# An antibody Fv against a Sporomusa STAS domain-containing protein

The target, a STAS domain-containing protein from Sporomusa, has this sequence: MTLQIRSNEEKVDLLIEGDIYEEHAECLRDMTFSYARRGIKKLDIQLCSTYYISSKGKQCLRLMKDTLDGQGVQVLFKPKL

The starting antibody Fv has these variable domains: VH: QVQLQQSGADLVRPGASVKLSCTASGFTVSGYYMHWVKQRPEQGLEWIGRIFPRSGDTKYAPKFQDKATLTADTSSNTAYLQLSSLTSEDTAVYYCGRGWSLYSWGQGTTLTVSS VL: DIVMTQSQKLMSTSVGDRVSITCKASQIVHFIVAWYQQKPGQSPKPLIYLADTRHTGVPDRFTGSGSGTDFTLTINNVQSDDLADYFCLQFFSLPYTFGAGTKLELK

Predicted structure:
Amino acid sequence: MTLQIRSNEEKVDLLIEGDIYEEHAECLRDMTFSYARRGIKKLDIQLCSTYYISSKGKQCLRLMKDTLDGQGVQVLFKPKL
Amino acid sequence: QVQLQQSGADLVRPGASVKLSCTASGFTVSGYYMHWVKQRPEQGLEWIGRIFPRSGDTKYAPKFQDKATLTADTSSNTAYLQLSSLTSEDTAVYYCGRGWSLYSWGQGTTLTVSS
Amino acid sequence: DIVMTQSQKLMSTSVGDRVSITCKASQIVHFIVAWYQQKPGQSPKPLIYLADTRHTGVPDRFTGSGSGTDFTLTINNVQSDDLADYFCLQFFSLPYTFGAGTKLELK
């Protein structure tokens, strides 16, 4: 997994390349929680060359999105999980 | 209970090759990035590279591209660092690490390259 | 390569003090930075990752902050067990690069 970041005052775009396992999903969760603590309200996560996401990794990302939505932070996956 | 157990200290001659090992317990290496880091007193910590054992994909720091070869054997849950054409500059402690952010470390292997 | 600079090589402190160890990146690394503690003869121990997130089992007197290029590890209520070398790492861009370290010692 490799990571590219673009940001402005309103939103952050994360470009993620490669397959996602549990540890990658947990790192993404912690990154998005850190952005939320820093005042970001919109996060776009673009998945590129992602041929596999582990079942626990996918569950982690969905729980992350739900948690942040409850805090008023929008998380969009491209493509949709 | 995650542990990374590294091979014992080694003393080798210049020009030789050596293969250092890192055996994992408490997790399966195939699903994690496994890293190698070199430490010398005056030079600090230097990242050598990483491998993703399931795919065999490797990334190296440019200064180690022609020095180091990373491999893994998922059946023995072990990652390897091979160092070639050894010189005194290769005398160091070598650590293995697990995870994207290096959040688990082995105990280190001391390599001494001496005439 | 991104250079991580720890400008203080040695810091003297007393038990109970608050200490801040700094790390500066030569390029923007966002908050993709980790901190490690190392004692003589031991491997590095992870403390903080993603600039501000404590690793499991790390006491809450260790806090991390920063984004962009400037990062700080703060140790509140320093204990004698905290006397060690401290290293930052950027893991945003390959190759990963470490700071040269800051040694924390008693006055």

The site joins a helical face (Glu23, His24, Cys27, Asp30, Met31, Ser34, Tyr35, Arg37 and Arg38) to the strand residues Leu3, Ile5 and Ser7 and the loop residues Met1 and Tyr21. The antibody's heavy chain (HC) lies toward Tyr21, and its light chain (LC) toward Ile5 and the arginines. Binder residues carry an HC or LC label, and unlabeled residues belong to the target. Numbering runs sequentially along each chain and follows no antibody scheme.

All structures here, and all gains, losses and ties in binding, are computed estimates rather than measurements. Each mutant is built on and compared with the baseline, the best design up to that point.

## 1. HC F52R/R54V and LC F92V

In CDR-H2, HC Phe52 packs against Tyr21 and His24, and HC Arg54 against Tyr21. In CDR-L3, LC Phe92 rests on Ile5. The predicted effect of these edits on binding is strongly unfavorable.

No reliable pose emerges, so new contacts cannot be assigned. Removing aromatic surface from two separate patches is a plausible cause, though the edits cannot be judged individually.

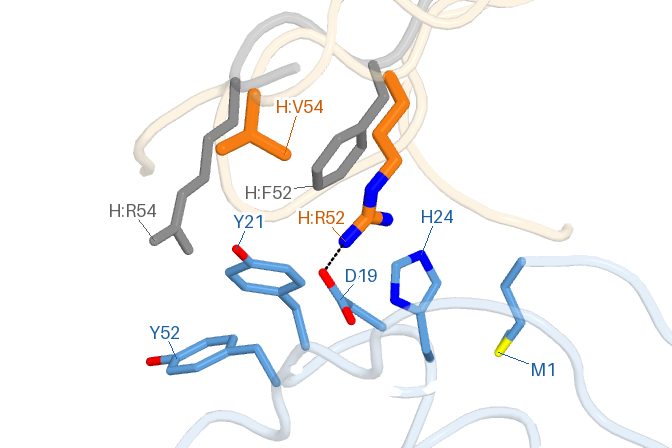
HC F52R/R54V near target Met1, Asp19, Tyr21 and His24, with old side chains in gray, new ones in orange and target residues in blue. The close-ups each come from a single predicted structure, whose polar contacts are dashed; only those that persist from model to model count as bonds in the text.

## 2. HC G31D/G99N and LC Y49P

HC Gly31 in CDR-H1 grazes Tyr21 and Glu23, and HC Gly99 in CDR-H3 grazes Glu23. The framework residue LC Tyr49 packs on Asp30 and hydrogen-bonds to it. With these edits, the binder's predicted grip loosens.

HC Asp31 packs on Tyr21 but brings a negative charge close to Glu22. HC Asn99 remains marginal, and LC Pro49 has no lasting contact. Charge repulsion may contribute, as may proline's restriction of the framework backbone.

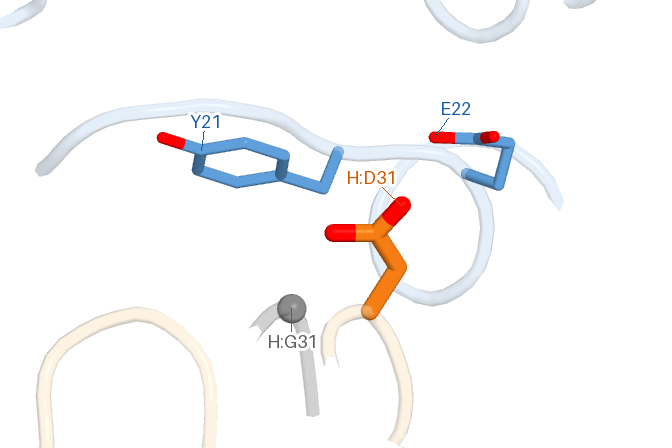
HC G31D beside target Tyr21 and Glu22.

## 3. HC G99K and LC F31Y

HC Gly99 only brushes Glu23, whereas LC Phe31 in CDR-L1 lies against Met31, Ser34, Tyr35 and Arg38. The pair of edits leaves predicted binding about unchanged.

HC Lys99 packs on Glu23 and forms a salt bridge with Glu26. LC Tyr31 hydrogen-bonds to the Met31 backbone and still packs on Ser34, Tyr35 and Arg38. The new polar interactions may only repay the cost of displacing water. Neither edit is kept.

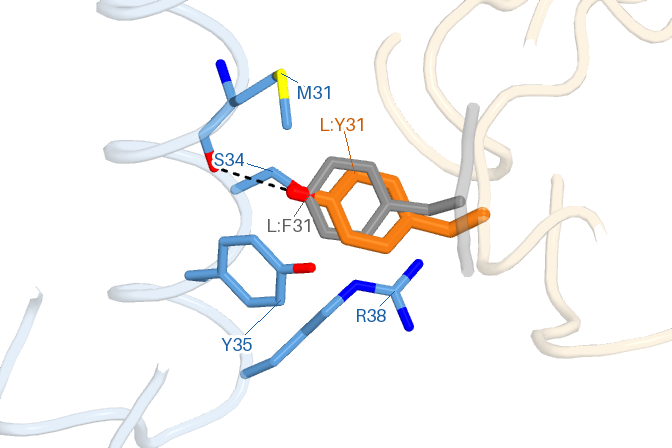
LC F31Y among target Met31, Ser34, Tyr35 and Arg38.

## 4. HC G31A/Y33Q and LC L50S

HC Gly31 sits at the fringe of Tyr21 and Glu23. HC Tyr33, also in CDR-H1, hydrogen-bonds to the Met1 backbone and packs on His24, while LC Leu50 in CDR-L2 covers Asp30 and Met31. Following these edits, the target is expected to be bound far worse than by the baseline.

The complex has no dependable modelled arrangement. Replacing a ring and a leucine with smaller polar groups probably costs packing on both chains.

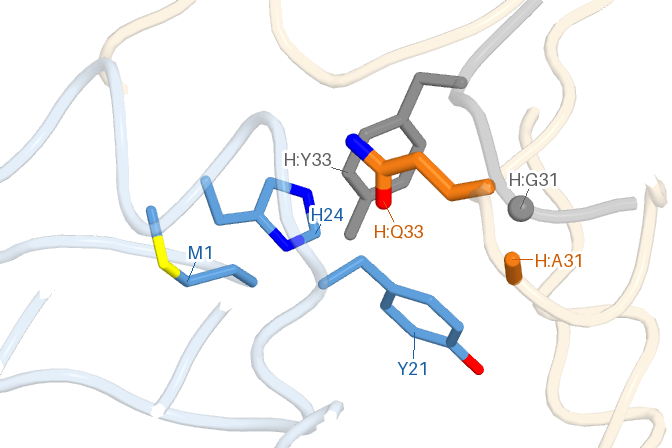
HC G31A/Y33Q near target Met1, Tyr21 and His24.

## 5. LC L50F

LC Leu50 meets the target helix at Asp30 and Met31. Under L50F, the computed affinity hardly moves.

LC Phe50 keeps those contacts and reaches Cys27, but HC Trp100 loses its packing on Met31. The larger ring seems to trade contact with its neighbor, for no net benefit. The baseline retains leucine.

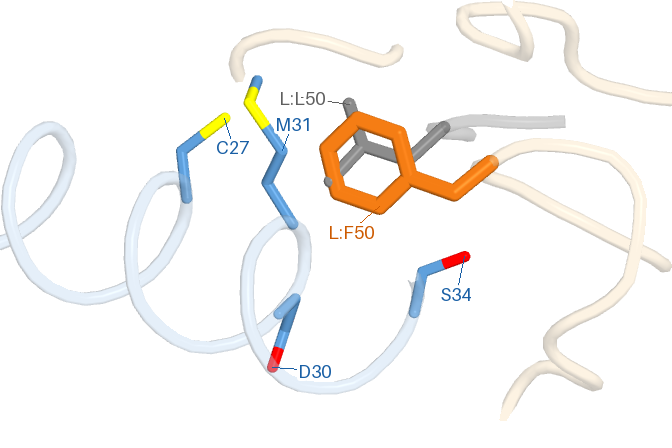
LC L50F against target Cys27, Asp30, Met31 and Ser34.

## 6. HC Y33F/W100F and LC F31N

HC Tyr33 engages the Met1 backbone and His24. HC Trp100 in CDR-H3 packs on Met1, Leu3, Cys27 and Met31, and its backbone hydrogen-bonds to Glu23. LC Phe31 covers the helix from Met31 to Arg38. The computed verdict on this combination is strongly unfavorable.

The mutant cannot be placed on the target with confidence. It loses a hydroxyl, part of a broad aromatic surface and a whole phenyl ring, and any of these losses could be responsible.

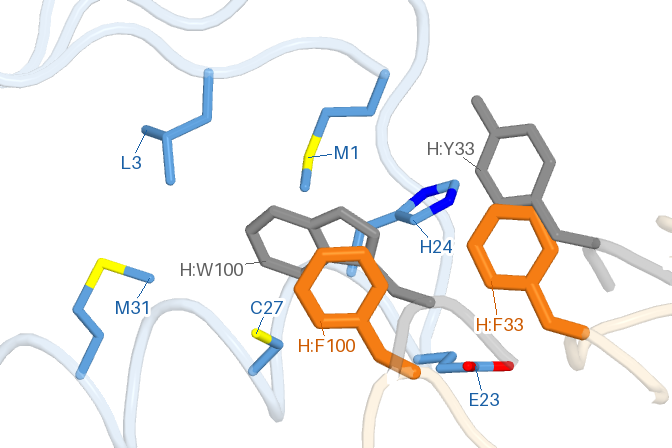
HC Y33F/W100F near target Met1, Leu3, Glu23, His24, Cys27 and Met31.

## 7. HC T58I and LC I32L/F92L

HC Thr58 in CDR-H2 has no steady contact with the target. LC Ile32 in CDR-L1 packs on Met31, and LC Phe92 on Ile5. These edits tighten the predicted grip, and all three enter the baseline.

HC Ile58 stays clear of the target, LC Leu32 still packs on Met31, and LC Leu92 only grazes Ile5. The contacts do not explain the gain. A better fit among the binder's own loops is possible, but no single edit can be credited.

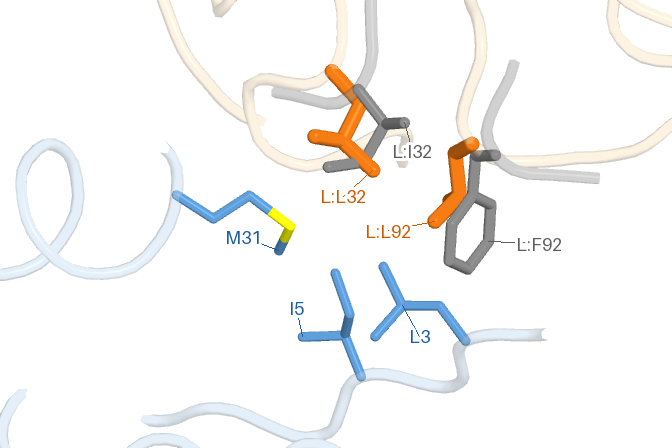
LC I32L/F92L near target Leu3, Ile5 and Met31.

## 8. HC R54L

HC Arg54 packs against Tyr21 and makes no salt bridge with the target. R54L strengthens predicted binding and is carried forward.

HC Leu54 also packs on Tyr21. Elsewhere, HC Trp100 regains a contact with Met1 that had lapsed, and LC Gly66 loses a backbone hydrogen bond to Arg38. Leucine probably suits the tyrosine ring because it supplies nonpolar surface without a charged group that must be kept solvated.

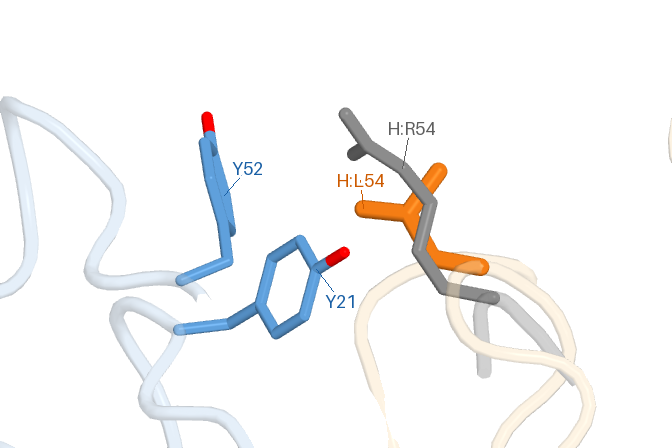
HC R54L with target Tyr21 and Tyr52.

## 9. HC S55A and LC Y49N

HC Ser55 in CDR-H2 makes only glancing contact with Tyr21, and LC Tyr49 hydrogen-bonds to Asp30. After these edits, the target is expected to be bound better than by the baseline, and both are adopted.

HC Ala55 packs on Tyr21, and HC Asp57 gains a hydrogen bond to the Met1 backbone. LC Asn49 makes no steady contact, so the bond to Asp30 appears dispensable, which weakens it as an explanation for mutant 2. A more nonpolar surface around Tyr21 may account for the gain, although neither edit is tested alone.

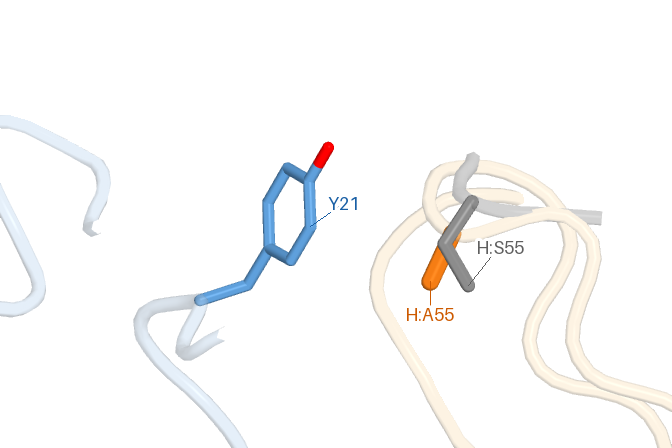
HC S55A beside target Tyr21.

## 10. HC Y33Q/F52L and LC L32F

HC Tyr33 now packs on Glu23 and His24 and hydrogen-bonds to His24 and the Met1 backbone. HC Phe52 spans Tyr21 and His24, and LC Leu32 touches Met31. Under these edits, the computed affinity falls steeply.

HC Gln33 hydrogen-bonds to His24 and makes a backbone hydrogen bond with Glu23, while HC Leu52 packs only on Tyr21. LC Phe32 reaches Leu3, Ile5 and Met31, but HC Trp100 loses Met31, and both HC Gln33 and HC Asp57 lack the bond to Met1. The new contacts apparently cannot replace the aromatic packing around His24.

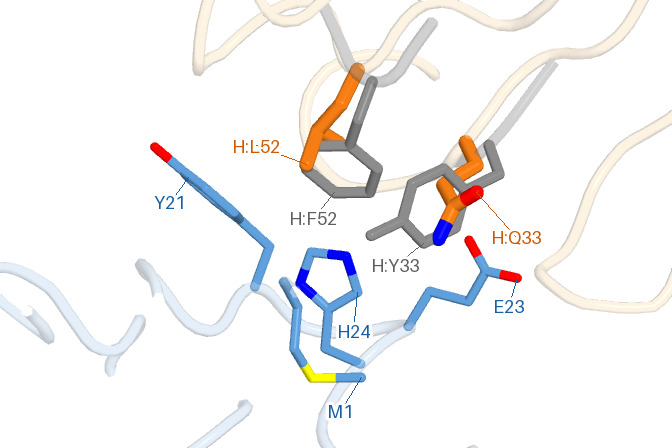
HC Y33Q/F52L near target Met1, Tyr21, Glu23 and His24.

## 11. LC L92W

In the current baseline, LC Leu92 packs on Ile5. The predicted effect of L92W on binding is unfavorable.

LC Trp92 touches Leu3 as well as Ile5, yet Met1 loses both the hydrogen bond from HC Asp57 and the packing from HC Trp100. The bulky indole may displace the start of the target chain, gaining local contact at the heavy chain's expense.

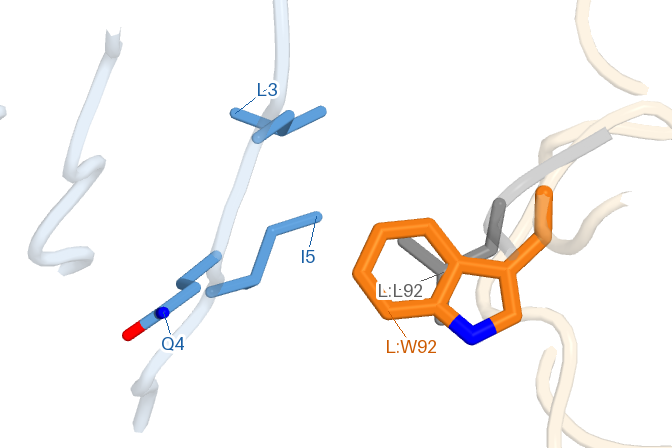
LC L92W beside target Leu3, Gln4 and Ile5.

## 12. HC G31R/F52L/D57Y

HC Gly31 brushes Glu23, HC Phe52 packs on Tyr21 and His24, and HC Asp57 in CDR-H2 hydrogen-bonds to the Met1 backbone. So altered, the binder has a much looser predicted grip.

HC Arg31 forms a salt bridge with Glu22, and HC Trp100 picks up His24. However, HC Leu52 lets go of His24, and HC Tyr57 exchanges the Met1 bond for faint contact with Gly18 and Asp19. The CDR-H2 losses seem to outweigh a peripheral charge pair.

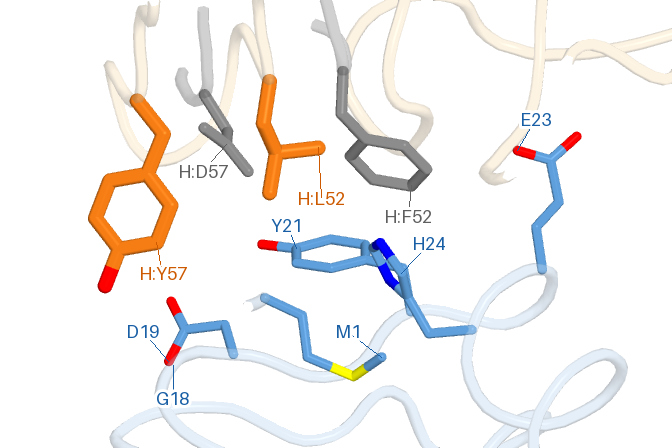
HC F52L/D57Y near target Met1, Gly18, Asp19, Tyr21, Glu23 and His24.

## 13. HC L54F/W100M

HC Leu54 packs on Tyr21 and makes a backbone hydrogen bond with it. HC Trp100 covers Met1, Leu3, Cys27 and Met31. The two edits weaken predicted binding.

HC Phe54 retains the packing but not the hydrogen bond. HC Met100 makes a backbone hydrogen bond with Glu23 and packs only on Cys27. A narrow, flexible side chain probably cannot fill the hydrophobic patch as an indole does, though the edit at HC 54 may share the cost.

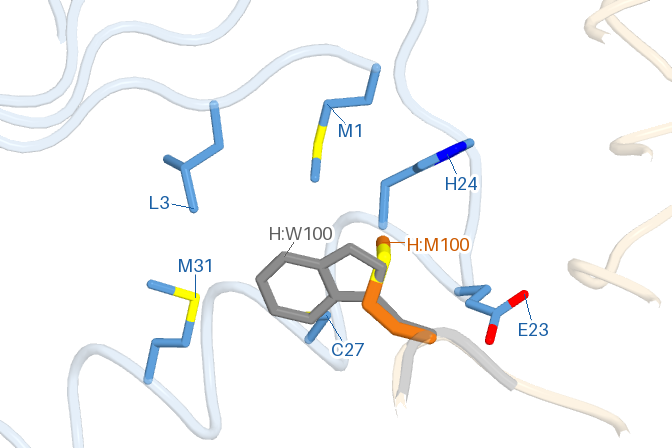
HC W100M among target Met1, Leu3, Glu23, His24, Cys27 and Met31.

## 14. LC H30L/L32I/L50D

LC His30 in CDR-L1 packs on Ile5, LC Leu32 on Met31, and LC Leu50 on Asp30 and Met31. Following these edits, the target is expected to be bound much worse than by the baseline.

LC Leu30 keeps Ile5, but LC Ile32 scarcely reaches Met31. LC Asp50 gives up its packing for a hydrogen bond to Ser34 and a backbone hydrogen bond with Arg38, and HC Trp100 also loses Met31. Uncovering this methionine is the likely problem, perhaps worsened by placing an acid near Asp30.

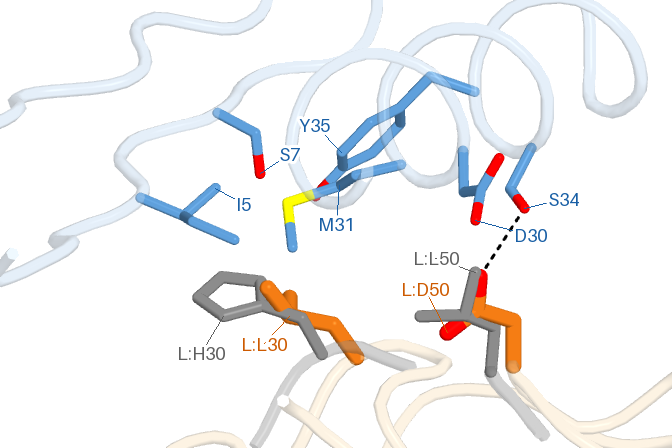
LC H30L/L50D near target Ile5, Ser7, Asp30, Met31, Ser34 and Tyr35.

## 15. LC H30Y/A51H

LC His30 rests on Ile5, and LC Ala51 in CDR-L2 lightly touches Arg38. Under this pair, the computed affinity drops sharply.

LC Tyr30 keeps the packing and adds a hydrogen bond to the Ile5 backbone. LC His51 hydrogen-bonds to Arg38, while LC Asp52 loses its salt bridge to that residue. The histidine may divert the arginine from a better partner, although an effect of H30Y cannot be excluded.

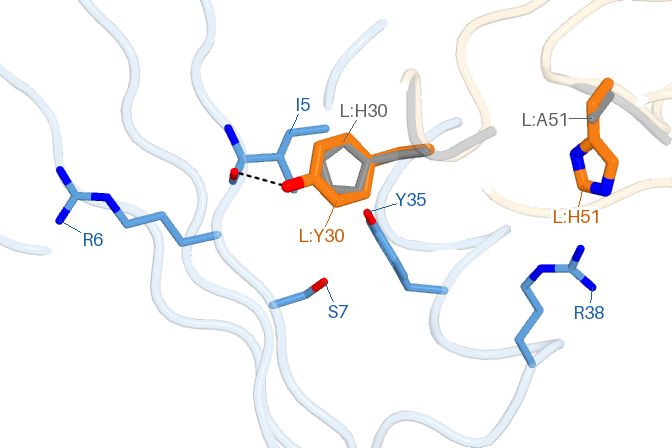
LC H30Y/A51H near target Ile5, Arg6, Ser7, Tyr35 and Arg38.

## 16. HC F52L

HC Phe52 lies against the rings of both Tyr21 and His24. On its own, F52L is predicted to be strongly unfavorable for binding.

HC Leu52 keeps Tyr21 and loses His24. Nonpolar character alone is apparently insufficient, and the site seems to need the reach and flat face of a ring. This edit could by itself account for the large losses in mutants 10 and 12, and the result is consistent with mutant 1, which also removes the ring.

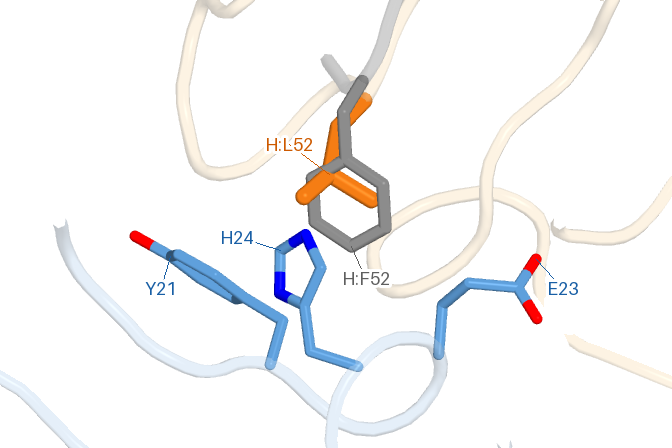
HC F52L beside target Tyr21, Glu23 and His24.

## The resulting design

The best design is mutant 9, which accumulates HC R54L/S55A/T58I and LC I32L/Y49N/F92L. It is predicted to bind far better than the starting Fv, with a confidently modelled interface.

Its sequences are: VH: QVQLQQSGADLVRPGASVKLSCTASGFTVSGYYMHWVKQRPEQGLEWIGRIFPLAGDIKYAPKFQDKATLTADTSSNTAYLQLSSLTSEDTAVYYCGRGWSLYSWGQGTTLTVSS VL: DIVMTQSQKLMSTSVGDRVSITCKASQIVHFLVAWYQQKPGQSPKPLINLADTRHTGVPDRFTGSGSGTDFTLTINNVQSDDLADYFCLQFLSLPYTFGAGTKLELK

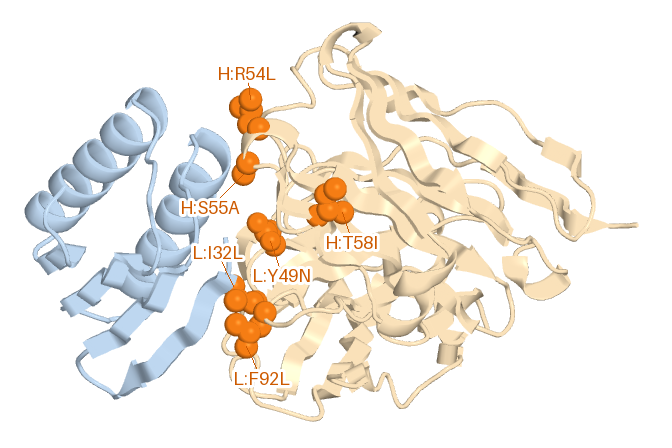
The whole final complex, with the target in pale blue, the binder in pale orange and side chains that differ from the start as orange spheres.

## What this target wants from a binder

Around Tyr21 and His24, the predictions favor an aromatic ring at HC 52, the requirement most clearly isolated, and leucine over arginine at HC 54. The preferred design adds alanine at HC 55 and keeps tyrosine at HC 33, which joins HC Arg50 and HC Asp57 in hydrogen bonding to the Met1 backbone.

For the hydrophobic patch of Met1, Leu3, Cys27 and Met31, they favor the broad ring of HC Trp100, with leucines at LC 32 and LC 50 helping to cover Met31, although much of this evidence comes from combined edits. Phenylalanine at LC 50 appears tolerated but offers no gain. LC His30 and LC Leu92 cover Ile5. Farther along the helix, the favored arrangement has an aromatic residue at LC 31 and an acid at LC 52 paired with Arg37 and Arg38.

The predictions argue against removing the rings around His24, putting tryptophan at LC 92, making LC 50 polar or crowding the Arg38 salt bridge. Added hydrogen bonds and peripheral salt bridges do not reliably help, and an edit that gains contact locally is a poor trade when it pulls neighboring residues off Met1 or Met31.